User: The target is the conjugal transfer protein TraD from Pseudomonadota.

Target sequence: MQVYERTIKELSKLEEQRAKLDLQILDLQKKKNEEFLSLLNKVPSLNLDPMMLIGGLLHAVDEANKKPELKEKWRQAAQKFCKRLPSQKRTKAPQSTSQEAA

Starting minibinder: SALVRRQMRAAKSRETEDGIIQYFSVVIQLVEQRIEKLKKDKSLSGEERRRRLRRNRSDLSRLRRMKAELVRLVRERRAAS

Here is the predicted structure of the unmutated complex.
Amino acid sequence: MQVYERTIKELSKLEEQRAKLDLQILDLQKKKNEEFLSLLNKVPSLNLDPMMLIGGLLHAVDEANKKPELKEKWRQAAQKFCKRLPSQKRTKAPQSTSQEAA
Amino acid sequence: SALVRRQMRAAKSRETEDGIIQYFSVVIQLVEQRIEKLKKDKSLSGEERRRRLRRNRSDLSRLRRMKAELVRLVRERRAAS
Repeated sequence: MQVYERTIKELSKLEEQRAKLDLQILDLQKKKNEEFLSLLNKVPSLNLDPMMLIGGLLHAVDEANKKPELKEKWRQAAQKFCKRLPSQKRTKAPQSTSQEAA
Repeated sequence: SALVRRQMRAAKSRETEDGIIQYFSVVIQLVEQRIEKLKKDKSLSGEERRRRLRRNRSDLSRLRRMKAELVRLVRERRAAS
């Protein structure tokens, strides 16, 4: 068997592994988008007009470029909204650092 | 320092562009889900269901075109730099 043919076989194996990883990345991106959609669906009184959602984002980006301090205000508003959600969706990781101050 | 600032501007612009593109994808997915729910919604009259499907399919088509143009413009700008 020629060394050239062995090298081609190794490249094919690596390309297959890369393709598998690419599919896993796409699946995770889909799950991330679904989780964001779940949050959007929890926003009250929003029969979400898709064009209004796009326009609102573009306006917010423009405002943040003019007034960078608005970014922190928006982050805080999102945190406040998340605190009003009715229940914890996942168990928090146990905190193991309570003894670290000593 | 001018090189560092240029690098920071480029990275920030890329992140913002990617975020906007992803947001379009999420809004598209929202409309796709609404269309699937409308197809199954027996509580609406046939006329009202068709009207809502027509509106949502129009929005979907428009959003897809907007996203495709945005992606194309970003790719062209990044290739030119």

Advisor: Every structure and binding effect discussed here is a computational prediction, with no experimental measurement behind it.

User: What does Q7F do to the binder?

Advisor: This mutant outperforms the starting design in silico and becomes the incumbent. Gln7, in the binder's first helix, has no lasting contact with TraD, whereas Phe7 rests against the target's Ile54, Leu57 and Leu58. Covering that hydrophobic patch with an aromatic ring probably explains the gain. Nearby, the binder's Arg6 reaches target Leu58, and its Ala10 backbone and Lys12 engage target Asn65, although its Leu63 leaves target Met51.

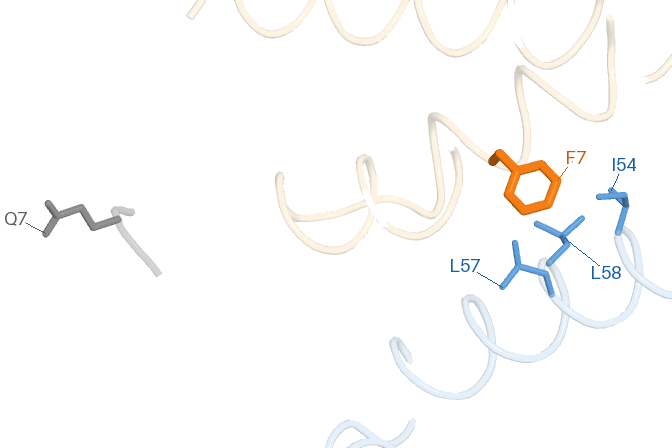
Q7F beside target Ile54, Leu57 and Leu58, with the old binder laid onto the new pose, the old side chain gray, the new one orange and target residues blue. The close-ups each come from a single predicted structure, whose polar contacts are dashed; some don't hold up in repeat predictions, and the text doesn't count them.

User: How about V26L?

Advisor: It underperforms in silico, so Val26 stays. In the binder's second helix, valine fits against the target's Asn33, Phe36 and Leu37. Leucine loses Leu37, and the binder's Tyr23 also loses target Phe36. Both side chains are hydrophobic, so the longer one seems to have an awkward shape for this site.

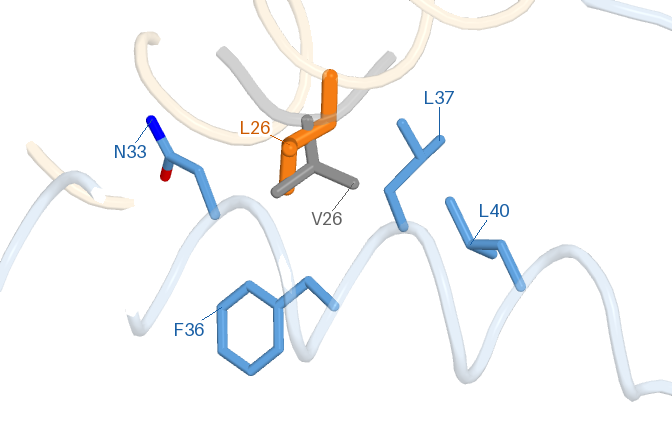
V26L with target Asn33, Phe36, Leu37 and Leu40.

User: And D59L?

Advisor: D59L outperforms the incumbent in silico and is carried forward. Asp59, in the binder's third helix, places a negative charge near the target's Asp49. Leu59 removes it and nestles against target Pro50 and Met51, so both reduced repulsion and new hydrophobic contact may contribute. The binder's Gln29 also gains a hydrogen bond to target Asn33, while its Val27 and Leu63 lose target Leu53 and Ile54, respectively.

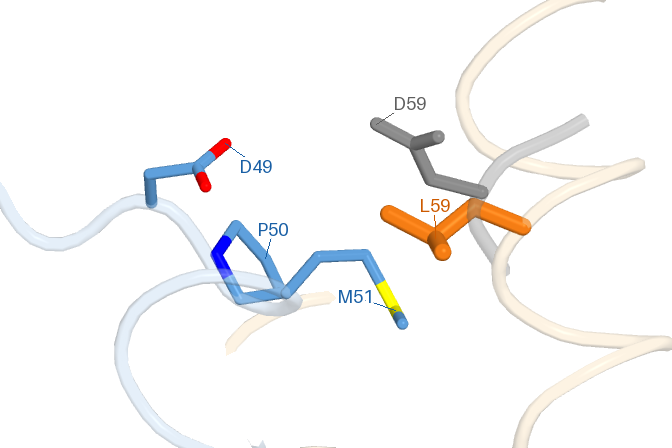
D59L with target Asp49, Pro50 and Met51.

User: What happens with Y23F?

Advisor: The mutant is level with the incumbent in silico and is not kept. The binder's Tyr23 lies against target Phe36, Leu53, Ile54 and Leu57 and hydrogen-bonds to the Leu53 backbone. Phenylalanine gives up that bond but keeps the same neighbors, suggesting that the ring matters more than the hydroxyl. A salt bridge also appears between binder Arg6 and target Asp62.

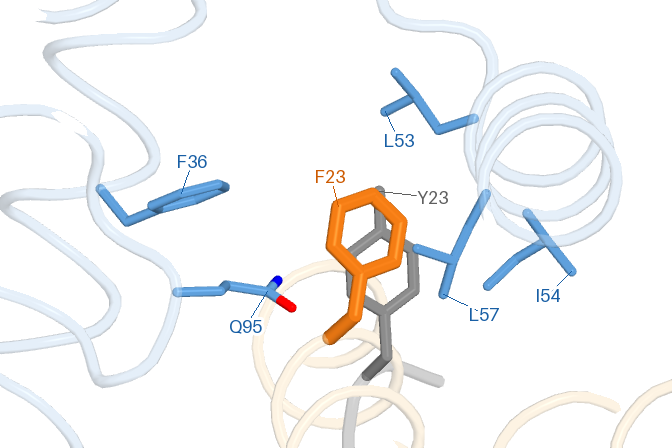
Y23F with target Phe36, Leu53, Ile54, Leu57 and Gln95.

User: What about Q33K?

Advisor: It ties in silico, leaving the incumbent in place. The binder's Gln33, in the second helix, only grazes target Glu34 and Leu37. Lysine leans on Leu37 but forms no salt bridge with Glu34, despite their opposite charges. Binder Arg6 again pairs with target Asp62, with no overall benefit.

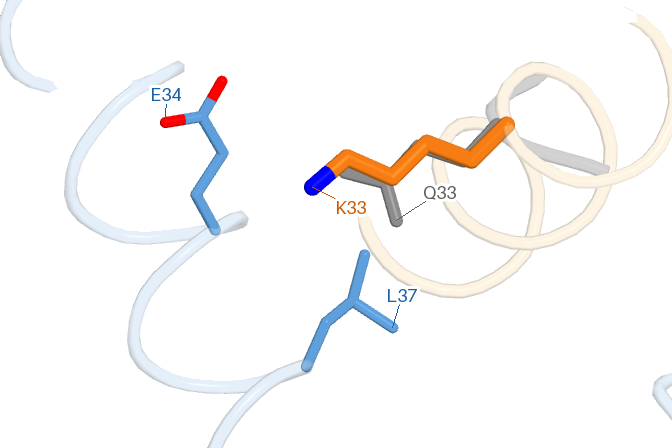
Q33K with target Glu34 and Leu37.

User: How does L73K fare?

Advisor: It neither outperforms nor underperforms in silico, and the swap is dropped. Neither leucine nor lysine at this third-helix position holds any contact with TraD. The binder's Arg62 picks up target Met51, and its Arg6 bridges to target Asp62 once more. Since that bridge accompanies unrelated neutral swaps, it may just reflect small variations in the modelled pose.

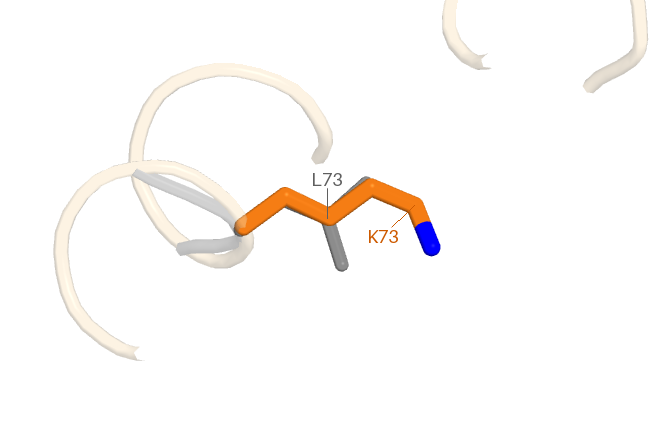
L73K, with no target residue close enough to be drawn.

User: What comes of Q29D?

Advisor: The incumbent stays, as the two perform about equally in silico. The binder's Gln29 hydrogen-bonds to target Asn33 and the Lys30 backbone and touches Leu37. The shorter aspartate merely brushes Asn33 and Leu37. Losing those hydrogen bonds has no evident cost, perhaps because water can satisfy the same polar groups.

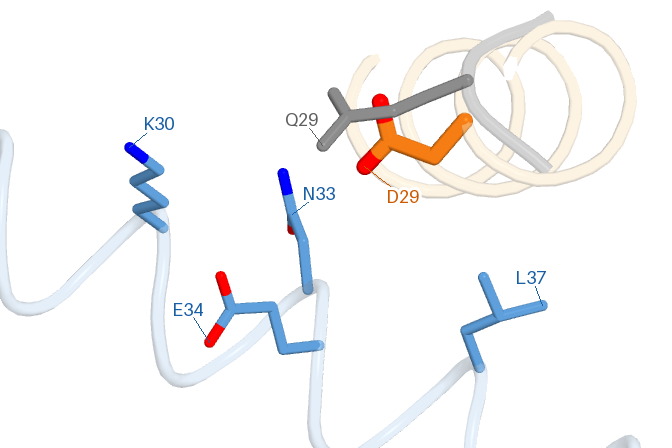
Q29D with target Lys30, Asn33, Glu34 and Leu37.

User: And F24Y?

Advisor: This swap makes no appreciable difference in silico, so Phe24 remains. Either ring, projecting from the binder's second helix, sits against target Ile54, and the added hydroxyl finds no partner on TraD.

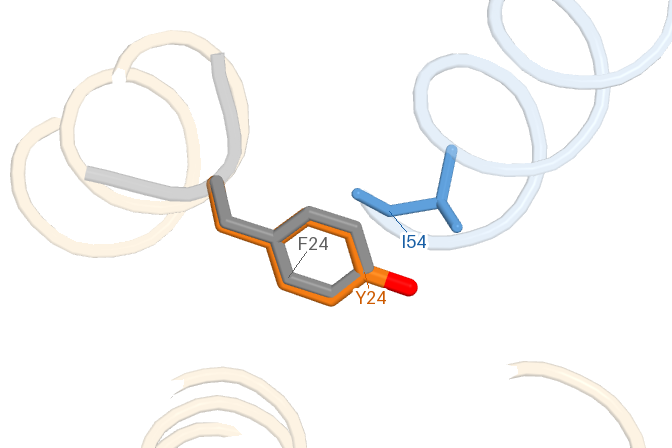
F24Y with target Ile54.

User: What does V26E do?

Advisor: It underperforms by a wide margin in silico and is discarded. Binder Val26 is tucked against target Asn33, Phe36 and Leu37, but the glutamate mutant has no reliably predicted pose, so its contacts cannot be read. A plausible cause is the cost of burying a longer, charged side chain against a largely nonpolar surface.

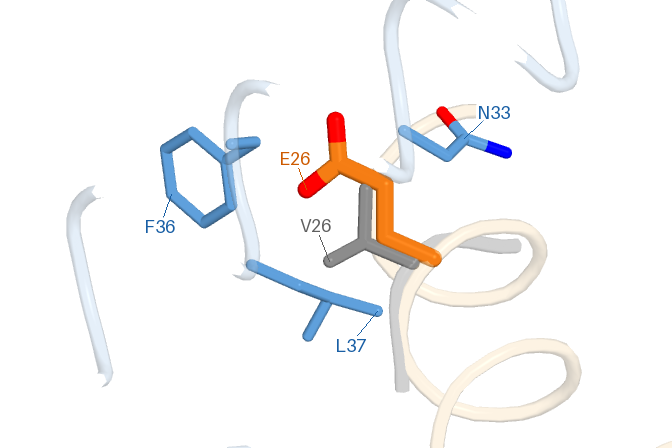
V26E laid onto the earlier design's pose, with target Asn33, Phe36 and Leu37.

User: What about Y23F + Q29L + Q33V?

Advisor: Together they outperform the incumbent in silico, and all three are carried forward. Binder Phe23 keeps tyrosine's hydrophobic neighbors without its hydrogen bond. Leu29 trades glutamine's hydrogen bonds for close contact with target Asn33, Glu34 and Leu37, while Val33 only skims Leu37. The binder's Val27 regains target Leu53, and its Leu30 reaches target Leu48. A more continuous nonpolar face on the second helix may be the reason. Y23F alone is neutral and the other swaps are not tested singly, so none can take the credit.

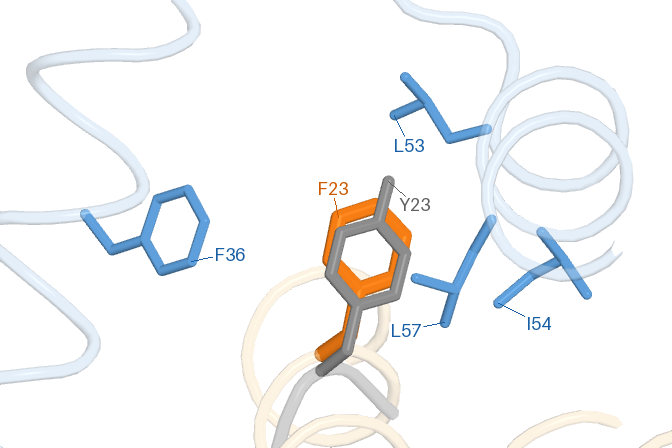
The Y23F swap of this mutant, with target Phe36, Leu53, Ile54 and Leu57.

User: How does V26S compare?

Advisor: Serine underperforms valine in silico, and the incumbent stands. Binder Ser26 hydrogen-bonds to target Asn33 and still touches Phe36, but loses Leu37. The binder's Thr16 and Val27 also slip off target Val61 and Leu53, respectively. Taken with the leucine and glutamate mutants, this suggests the site needs a compact hydrophobic side chain, and that a hydrogen bond is a poor substitute.

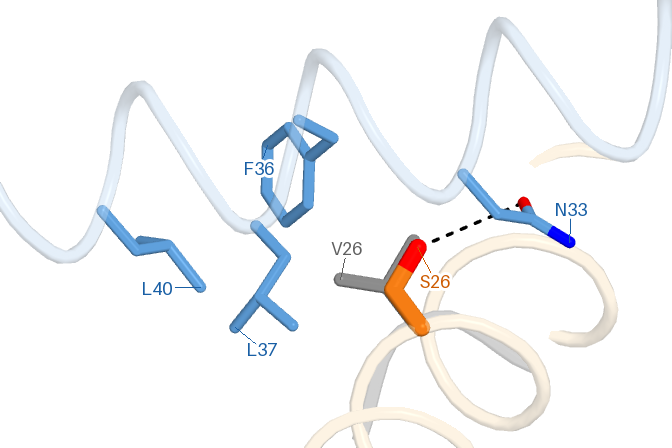
V26S with target Asn33, Phe36, Leu37 and Leu40.

User: And R6F + F7V + R62Q?

Advisor: The combination underperforms in silico, and none of it is kept. Binder Phe6 retains arginine's contact with target Leu58 and adds Asp62. Val7 reaches only Leu58, giving up Ile54 and Leu57, and Gln62 loses arginine's faint contact with target Met51. The binder's Leu3 gains target Leu58, but its Ile20 and Val27 lose target Leu57 and Leu53. Shrinking Phe7 is a reasonable suspect, given the Q7F result, though this mutant cannot separate the swaps.

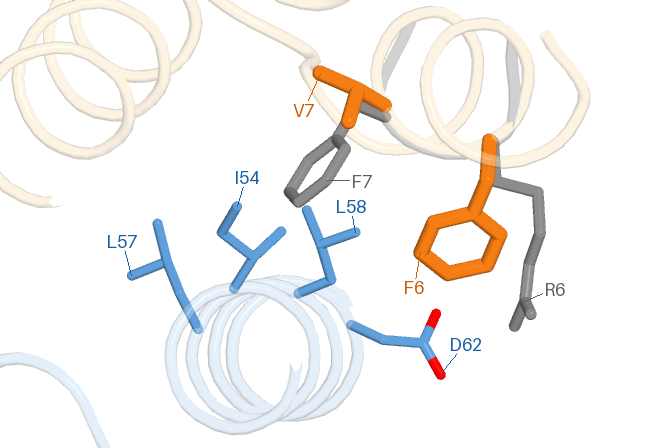
F7V and R6F with target Ile54, Leu57, Leu58 and Asp62.

User: What happens with R6P + A10V + I20R?

Advisor: In silico, this mutant underperforms severely, so the incumbent is unchanged. Binder Pro6 hardly reaches target Leu58, Val10 lacks alanine's backbone hydrogen bond to target Asn65, and Arg20 loses isoleucine's hold on target Leu57. The binder's Lys12, Thr16 and Phe23 also part from target Asn65, Val61 and Phe36, respectively. Proline may distort the first helix, valine may crowd its surroundings, and arginine is a poor match for a leucine surface, but the blame cannot be assigned to any one swap.

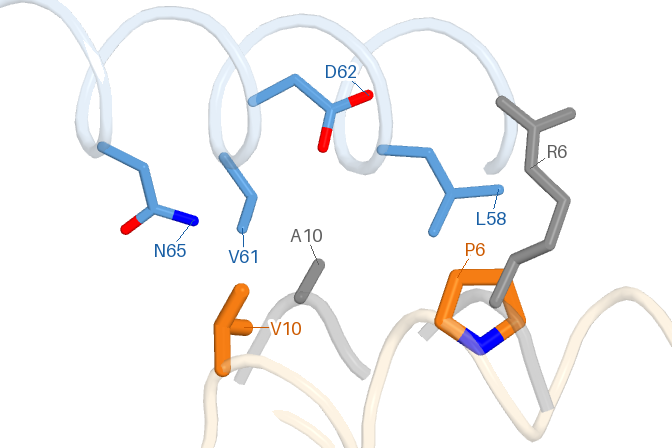
A10V and R6P with target Leu58, Val61, Asp62 and Asn65.

User: How about R34K?

Advisor: It matches the incumbent in silico and is not adopted. At this second-helix position of the binder, both arginine and lysine hydrogen-bond to the backbone of target Leu48, in a loop. Either long, basic donor appears to serve.

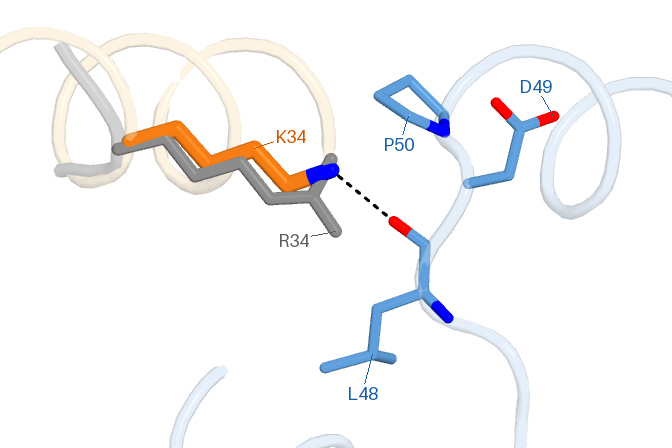
R34K with target Leu48, Asp49 and Pro50.

User: What does V31L give?

Advisor: The result is a draw in silico, so Val31 stays. Valine and leucine both meet target Pro50 from the binder's second helix, and the extra length brings no new partner. This position seems more tolerant of size than binder position 26.

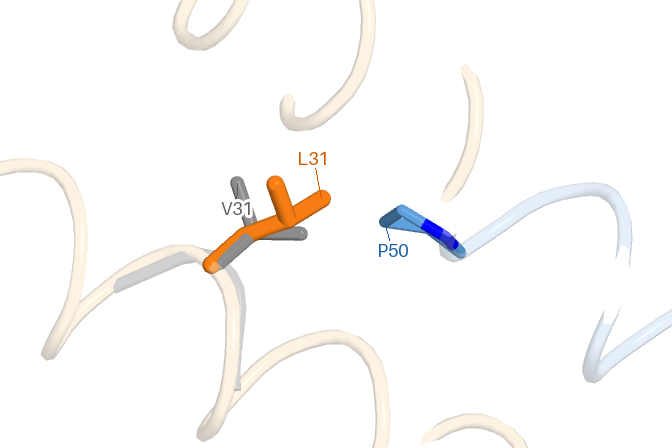
V31L with target Pro50.

User: And L30S?

Advisor: Performance in silico is essentially unchanged, and the incumbent keeps Leu30. That binder residue spans target Leu37 and Leu48, while serine touches only Leu37. The binder's Phe23 also loses target Ile54. The contacts do not explain why these losses go unpenalized.

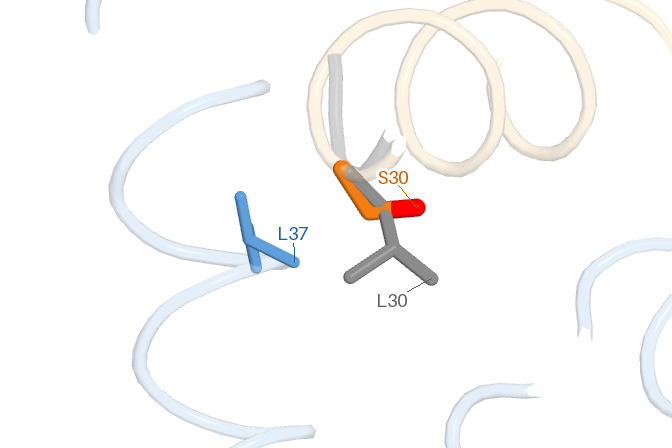
L30S with target Leu37, the old binder laid onto the new pose.

User: Which design is best overall, and what does TraD want from a binder?

Advisor: The best carries Q7F + Y23F + Q29L + Q33V + D59L. It far outperforms the starting design in silico, and its interface is predicted with confidence.

Final sequence: SALVRRFMRAAKSRETEDGIIQFFSVVILLVEVRIEKLKKDKSLSGEERRRRLRRNRSLLSRLRRMKAELVRLVRERRAAS

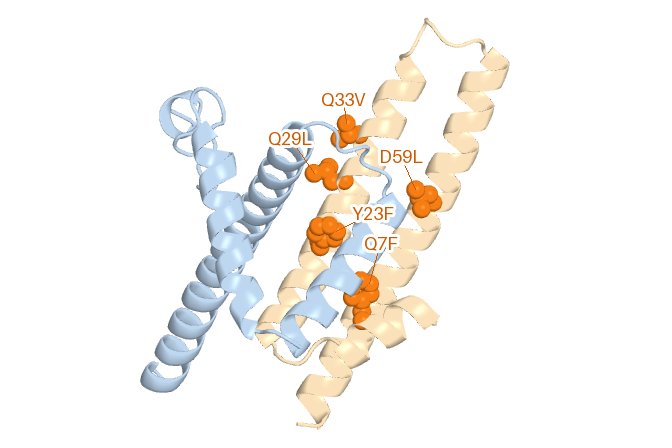
The whole final complex, with the target pale blue, the binder pale orange and side chains that differ from the start as orange spheres.

The predictions favor hydrophobic coverage of the target's helical surface by all three binder helices. They favor a large nonpolar side chain like Phe7 over target Ile54, Leu57 and Leu58, and Leu59 against target Pro50 and Met51. Binder position 23 works with either aromatic ring against target Phe36, Leu53, Ile54 and Leu57, flanked by the binder's hydrophobic Ile20, Phe24 and Val27. Position 26 appears selective, with compact valine beating every alternative tried against target Asn33, Phe36 and Leu37. Binder Leu29 and Val33 are favored as a set with Phe23.

There is more latitude elsewhere on the binder: Phe or Tyr at 24, Leu or Ser at 30, Val or Leu at 31, Arg or Lys at 34, and Leu or Lys at 73. The predictions argue against an acidic residue near target Asp49 and against a longer, polar or charged replacement for binder Val26. Less certainly, since the swaps come in groups, they discourage shrinking Phe7, putting proline in the first helix, enlarging Ala10 or placing a charge at binder position 20.